Client: The target is a bacterial DUF559 domain-containing protein: MRRLVRPSREEQLSQLRSQTPAGSFQRRLLDVLGEGGYRLPDAAGKLIEAPACAVDFFYAPNVCVFCEGPAQDQQMEAARDRELHMALVQRGYRVLVIRCDQDIRSQLAQYPEVFGLPEGR

The starting design is a 68-residue minibinder: GLAELLREFRPQFARNFGPGFQREAADIKQLQAEGKIDLAEQHRRIKRVAARYFDLYRRERPKFMAAQ

Structure prediction before any mutation:
Amino acid sequence: MRRLVRPSREEQLSQLRSQTPAGSFQRRLLDVLGEGGYRLPDAAGKLIEAPACAVDFFYAPNVCVFCEGPAQDQQMEAARDRELHMALVQRGYRVLVIRCDQDIRSQLAQYPEVFGLPEGR
Amino acid sequence: GLAELLREFRPQFARNFGPGFQREAADIKQLQAEGKIDLAEQHRRIKRVAARYFDLYRRERPKFMAAQ
Repeated sequence: MRRLVRPSREEQLSQLRSQTPAGSFQRRLLDVLGEGGYRLPDAAGKLIEAPACAVDFFYAPNVCVFCEGPAQDQQMEAARDRELHMALVQRGYRVLVIRCDQDIRSQLAQYPEVFGLPEGR
Repeated sequence: GLAELLREFRPQFARNFGPGFQREAADIKQLQAEGKIDLAEQHRRIKRVAARYFDLYRRERPKFMAAQ
């Protein structure tokens, strides 16, 4: 075990960034969370076995956040995504979808119990 | 209805497909750690694998429903 104490905010942000591709919607959301002083996710790219999925960001104990872009990029997967999200909810997860091609801060403001309040706002 | 579908999906999906998904995802992550693919490619491949395992359950769901 490399650590006896929790990582600093800066260390946590660095770890999360190392798991998000440059230029991705995930990176865009993470940068807003970091720069705005919001609560940082506990994990990026978390794998859930049942149902099988990769969650873009996870907030313990049960919040799954997915980053979405333009609707045409997701057209073929819409029905699958709805079924996946319902399956997650049935297993006790909470599902939040953030449209990272739209105003991110206004969406974060809808869930202060998850993301916290922005620093200095 | 939908509630019944979700209840039946959860136990069977976890038992039958979860470990396979985890093994394939681990192999993909290892390729990235070895420098053979970048992080963006890792992300794309893992999402594709996850979708395949979930789609497999969707296609097999009628067989599970009929067997009950």

How does it sit?

Consultant: All structures and binding effects here are computed, not measured. The binder's second helix makes most contacts, from Leu39 against a target loop at Gln19 to Pro21, through Lys47 paired with target Asp56, to Phe54 beside a target helix. The first helix adds Phe21 and Gln22 near target Leu47 and Glu49.

Client: Take the binder substitutions Ala14 to Arg and Leu56 to Arg. Neither old residue holds a steady contact.

Consultant: This mutant is expected to enhance affinity greatly and becomes the running best. Binder Glu8 gains a salt bridge with target Arg91, but neither arginine steadily touches the target, so the benefit may be indirect.

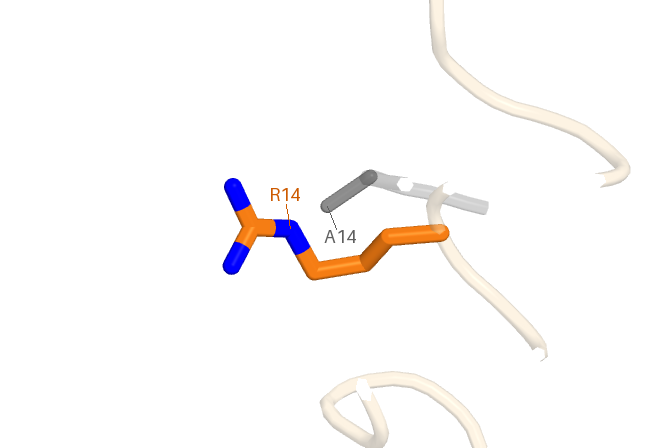
Ala14 to Arg, with the old side chain gray and the new orange; target residues, blue in close-ups, are too distant to appear. Each close-up shows one of several predicted models, with close polar atoms joined by dashes; the text follows the consensus of the predictions, so the two can differ.

Client: What about Leu5 to Tyr with Leu39 to Lys? Leu5 touches target Arg91, and Leu39 the Gln19 to Pro21 loop.

Consultant: They are expected to reduce affinity sharply. The binder has no reliable placement. Lysine may suit that loop poorly, though tyrosine could also be responsible.

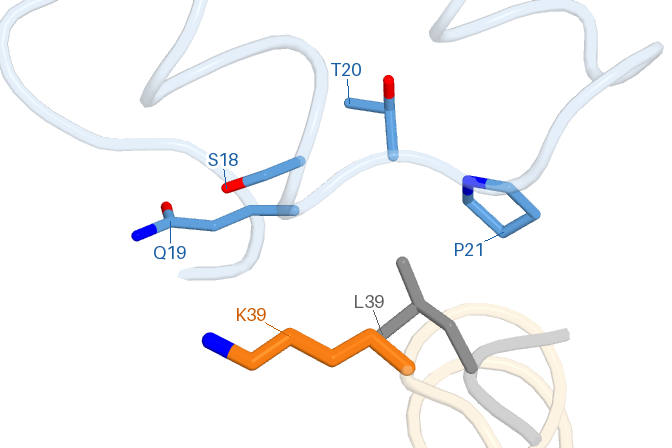
Leu39 to Lys beside target Gln19, Thr20 and Pro21.

Client: And Phe21 to Met with Ala50 to Ser? Phe21 meets target Leu47, Ala52 and Cys53; binder Ala50 also meets Cys53.

Consultant: Predicted affinity is essentially unchanged, so the running best stays. Methionine touches target Glu49 and Ala52, and serine keeps Cys53. Preserving a greasy side chain and a small one, respectively, may be enough.

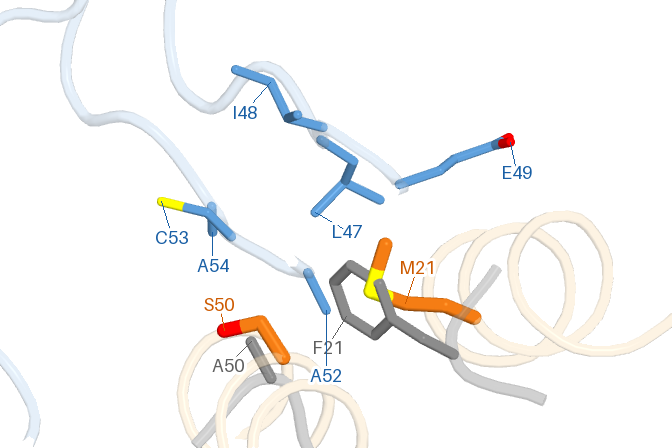
Phe21 to Met and Ala50 to Ser near target Glu49, Ala52 and Cys53.

Client: Ala25 grazes target Leu47, and Lys47 pairs with target Asp56. Suppose Ala25 goes to Trp and Lys47 to Arg?

Consultant: Expect that to reduce affinity severely. No trustworthy complex emerges. Tryptophan may crowd the target's strand, or arginine's broader tip may fit badly despite keeping the charge.

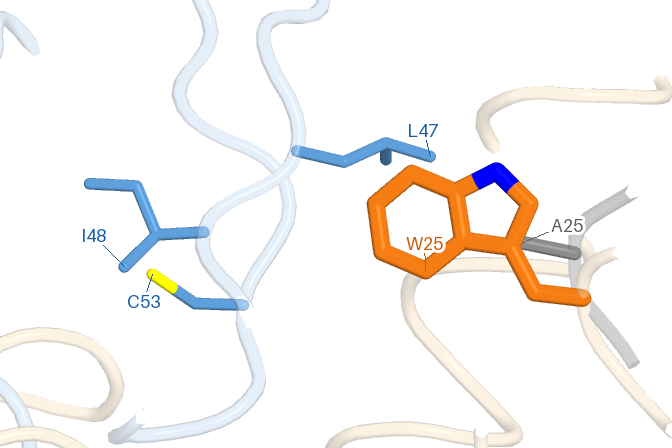
Ala25 to Trp near target Leu47, Ile48 and Cys53.

Client: Phe54 to Asp with Arg58 to Thr? Phe54 rests against target Pro51, Arg80, Glu83 and Leu84; Arg58 contacts Arg80 and salt-bridges Glu83.

Consultant: This pair is expected to reduce affinity heavily, leaving the binding position uncertain. It removes an aromatic ring and a charge pair while putting an acid near target Glu83, all plausible costs.

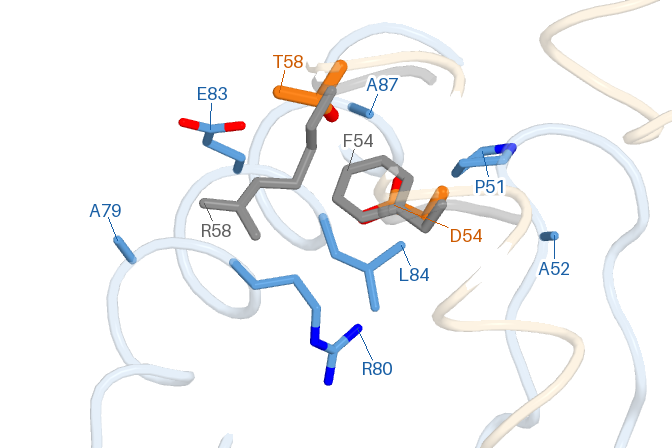
Phe54 to Asp and Arg58 to Thr by target Pro51, Arg80, Glu83 and Leu84.

Client: How about Arg7 to Glu and Arg10 to Trp, where neither arginine has a steady partner?

Consultant: The mutant is expected to enhance affinity greatly and is the new running best. Trp10 lies against target Ala50, Pro51, Ala87 and Arg91, while Glu7 makes no steady contact. Binder Arg14 now reaches target Glu49, and Gln22 hydrogen-bonds to it, though Glu8 loses its salt bridge. The ring probably helps by covering a largely nonpolar patch, but the substitutions arrive together.

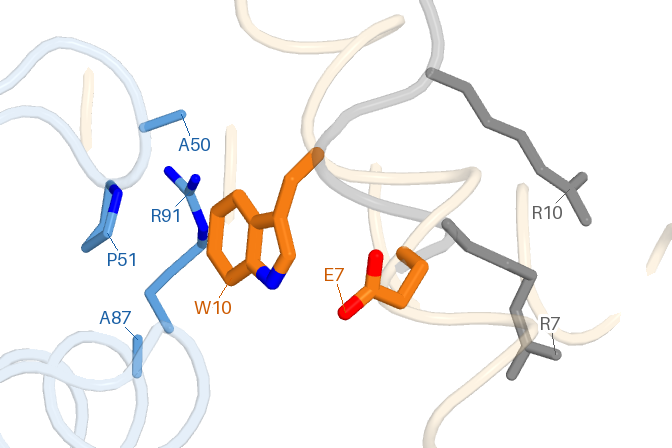
Arg7 to Glu and Arg10 to Trp, with target Ala50, Pro51, Ala87 and Arg91.

Client: Consider His43 to Leu with Arg58 to Lys. His43 touches target Pro21 and hydrogen-bonds to Gln19's backbone; Arg58 pairs with target Glu83, close to the like-charged Arg80.

Consultant: Together they are expected to reduce affinity sharply. No dependable pose results, and the old contacts don't establish why.

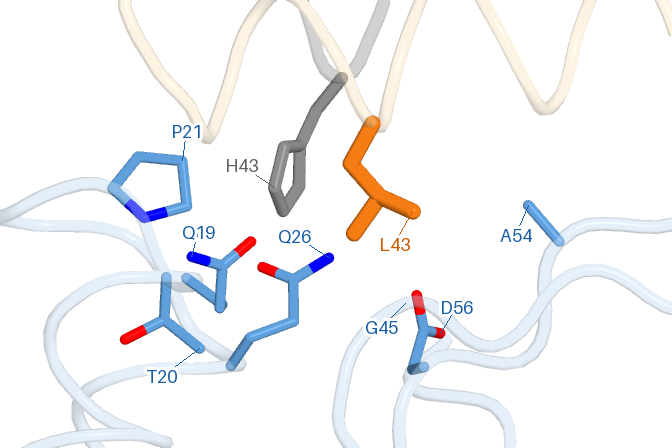
His43 to Leu near target Gln19, Pro21 and Gln26.

Client: And Arg58 to Lys, at that same salt bridge, with Lys29 to Glu? Lys29 only brushes target Leu47.

Consultant: This too is expected to reduce affinity greatly, with the placement unresolved. The charge reversal at 29 may matter, but so light a contact explains little.

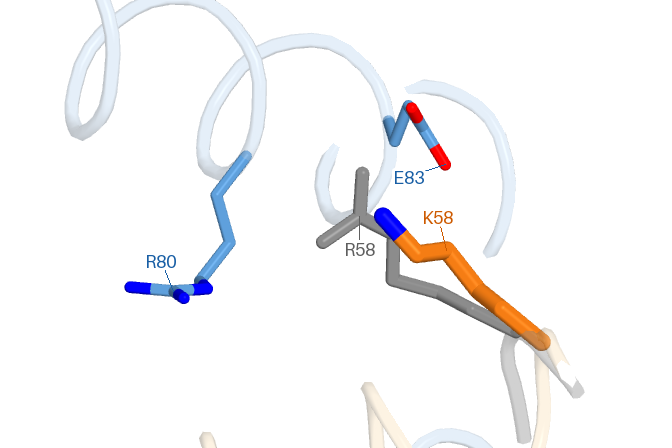
Arg58 to Lys beside target Arg80 and Glu83.

Client: Gln22 hydrogen-bonds to target Glu49, and Tyr53 skims target Ala52. What of Gln22 to Arg with Tyr53 to Met?

Consultant: The prediction is steeply reduced affinity, without a convincing complex. Arginine could pair with glutamate in principle, but may be too long here; alternatively, Tyr53 may support the binder's fold.

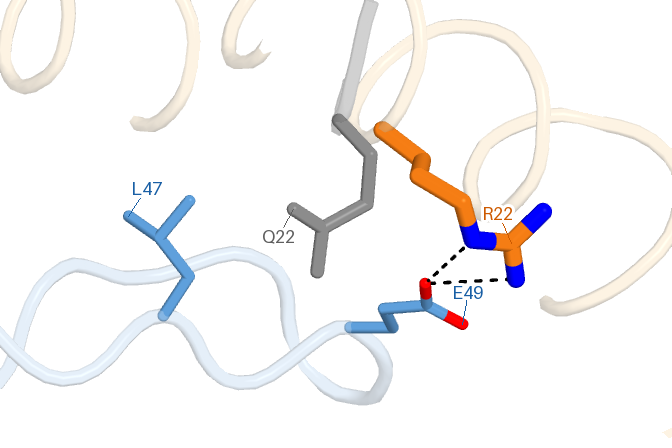
Gln22 to Arg near target Leu47 and Glu49.

Client: Leu39 to Gln with Ala50 to Trp? They touch the target's Pro21 loop and Cys53, respectively.

Consultant: These are expected to reduce affinity substantially. The binder finds no clear seat. Glutamine makes a greasy contact polar, and tryptophan may overfill a space that accepts alanine or serine.

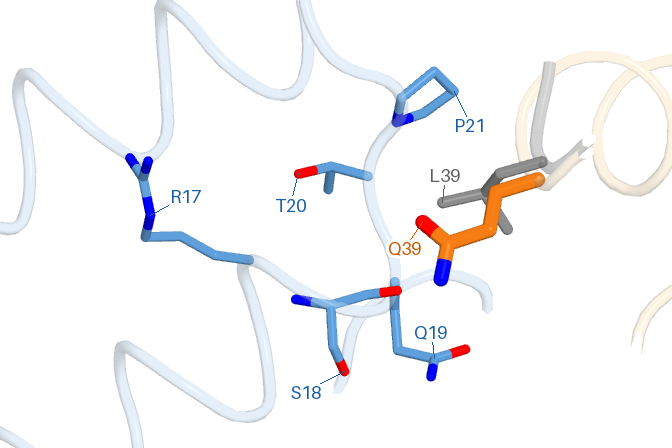
Leu39 to Gln beside target Gln19, Thr20 and Pro21.

Client: What about Leu39 to His, on that loop, with Ala51 to Trp? Ala51 scarcely reaches target Arg80.

Consultant: Expected affinity falls a long way, and the pose is again uncertain. Histidine may replace leucine poorly, or tryptophan may crowd the target's helix.

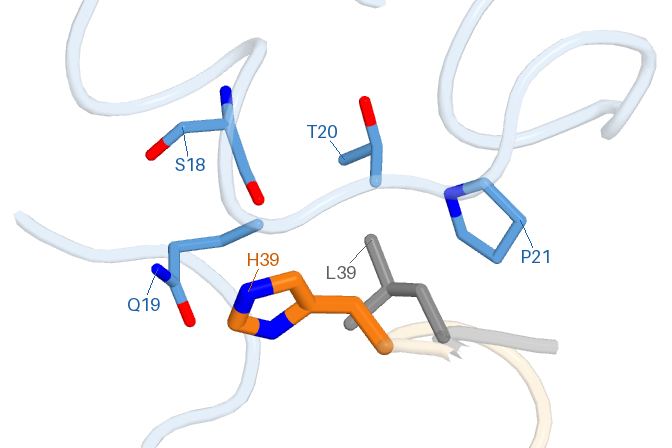
Leu39 to His by target Ser18 through Pro21.

Client: Suppose Trp10 goes to Arg and Arg61 to Leu. Trp10 covers its patch around target Pro51, while Arg61 grazes target Gln90.

Consultant: That is expected to reduce affinity greatly. Neither new residue holds a steady contact, and binder Arg14 and Phe21 lose touch with target Glu49. This strengthens the case for tryptophan, without isolating it.

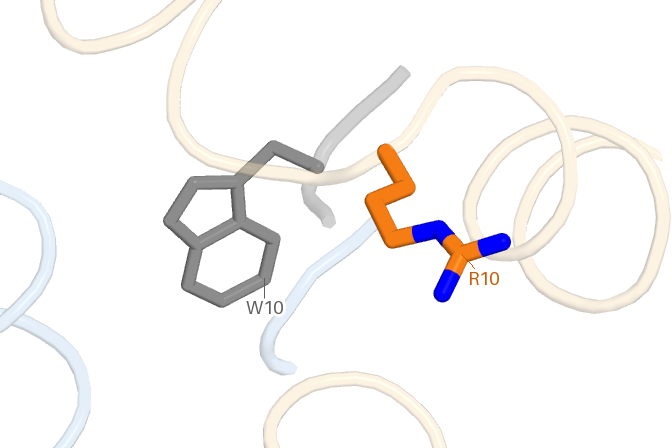
Trp10 to Arg, with no target residue near enough to draw.

Client: And Leu39 to Gly with Arg61 to Ala, at the target's Pro21 loop and Gln90?

Consultant: Much reduced affinity is expected, with no credible placement. Glycine offers the loop no side chain and can loosen a helix, though alanine may contribute.

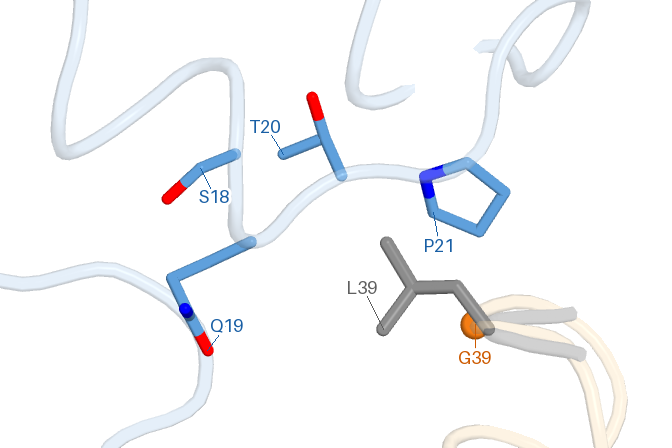
Leu39 to Gly facing target Gln19, Thr20 and Pro21.

Client: Lys47 to Arg with Phe54 to Tyr? Lys47 bonds to target Asp56 and Ala54's backbone; Phe54 sits among target Pro51, Arg80, Glu83 and Leu84.

Consultant: Although conservative, they are expected to reduce affinity drastically. The complex is poorly defined. Lysine's compact tip may be needed, or the site may not accommodate tyrosine's hydroxyl.

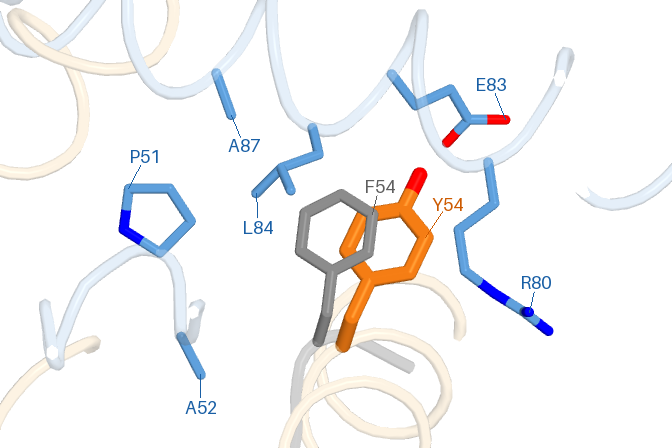
Phe54 to Tyr among target Pro51, Arg80, Glu83 and Leu84.

Client: What about Pro11 to Ala with Arg58 to Lys? Pro11 has no steady contact, and Arg58 lies between target Glu83 and Arg80.

Consultant: This mutant is expected to enhance affinity and becomes the running best. Lys58 keeps the Glu83 salt bridge without the close approach to Arg80, and binder Glu7 pairs with target Arg91. Removing proline may steady the first helix. Lysine also appears in two poor mutants, so its companions evidently matter.

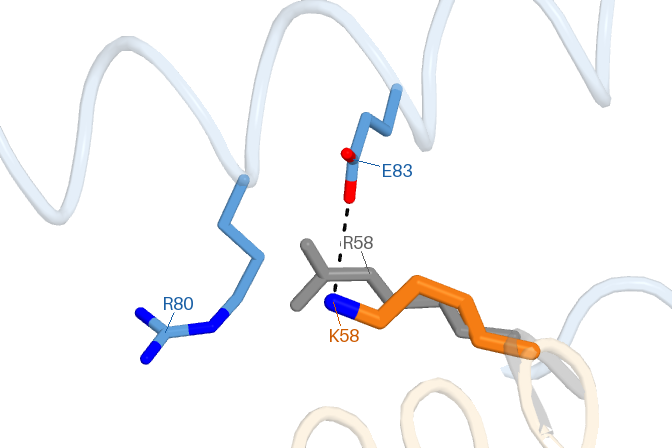
Arg58 to Lys with target Arg80 and Glu83.

Client: And Asn16 to Asp with His43 to Leu? Asn16 lacks a steady partner; His43 touches target Pro21 and now hydrogen-bonds to Gln26.

Consultant: Affinity is expected to stay about level, and the running best stands. Leucine retains Pro21 but loses the hydrogen bond, while binder Lys47 loses target Ala54. Histidine seems dispensable here, although the earlier mutant with Leu43 fares badly.

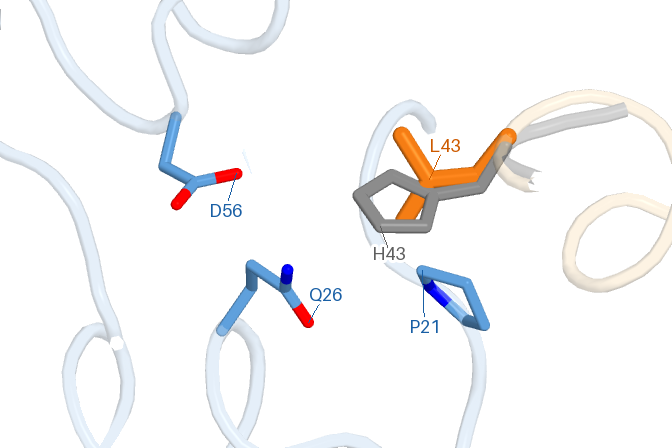
His43 to Leu near target Pro21, Gln26 and Asp56.

Client: Which design is best overall?

Consultant: The one carrying Glu7, Trp10, Ala11, Arg14, Arg56 and Lys58. It is expected to bind far more tightly than the start, with a confidently modelled interface.

Its sequence is: GLAELLEEFWAQFRRNFGPGFQREAADIKQLQAEGKIDLAEQHRRIKRVAARYFDRYKRERPKFMAAQ

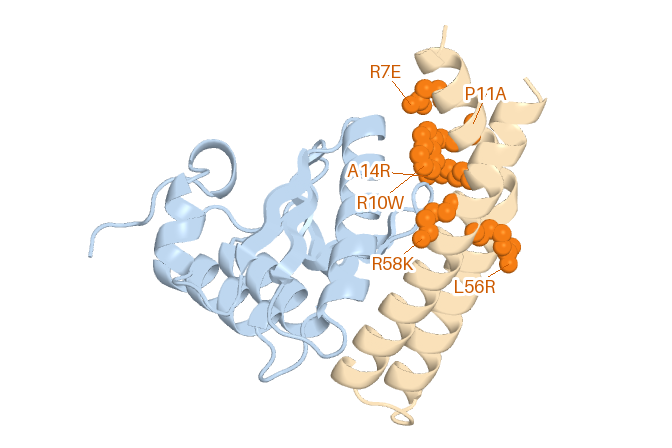
The final complex, target pale blue and binder pale orange, with changed side chains as orange spheres.

Client: So what does this target want?

Consultant: The predictions favor nonpolar anchors at binder positions 10, 39 and 54: tryptophan over target Pro51 and Ala87, leucine on the Pro21 loop, and phenylalanine by Leu84. Around them, they favor complementary partners: Glu7 for target Arg91, Arg14 and Gln22 for Glu49, Lys47 for Asp56, and Lys58 for Glu83. Position 21 accepts phenylalanine or methionine, and position 50 a small side chain. They argue against polar residues or glycine at 39, arginine at 47, aspartate or tyrosine at 54, and tryptophan at 25, 50 or 51, though each warning rests on paired substitutions.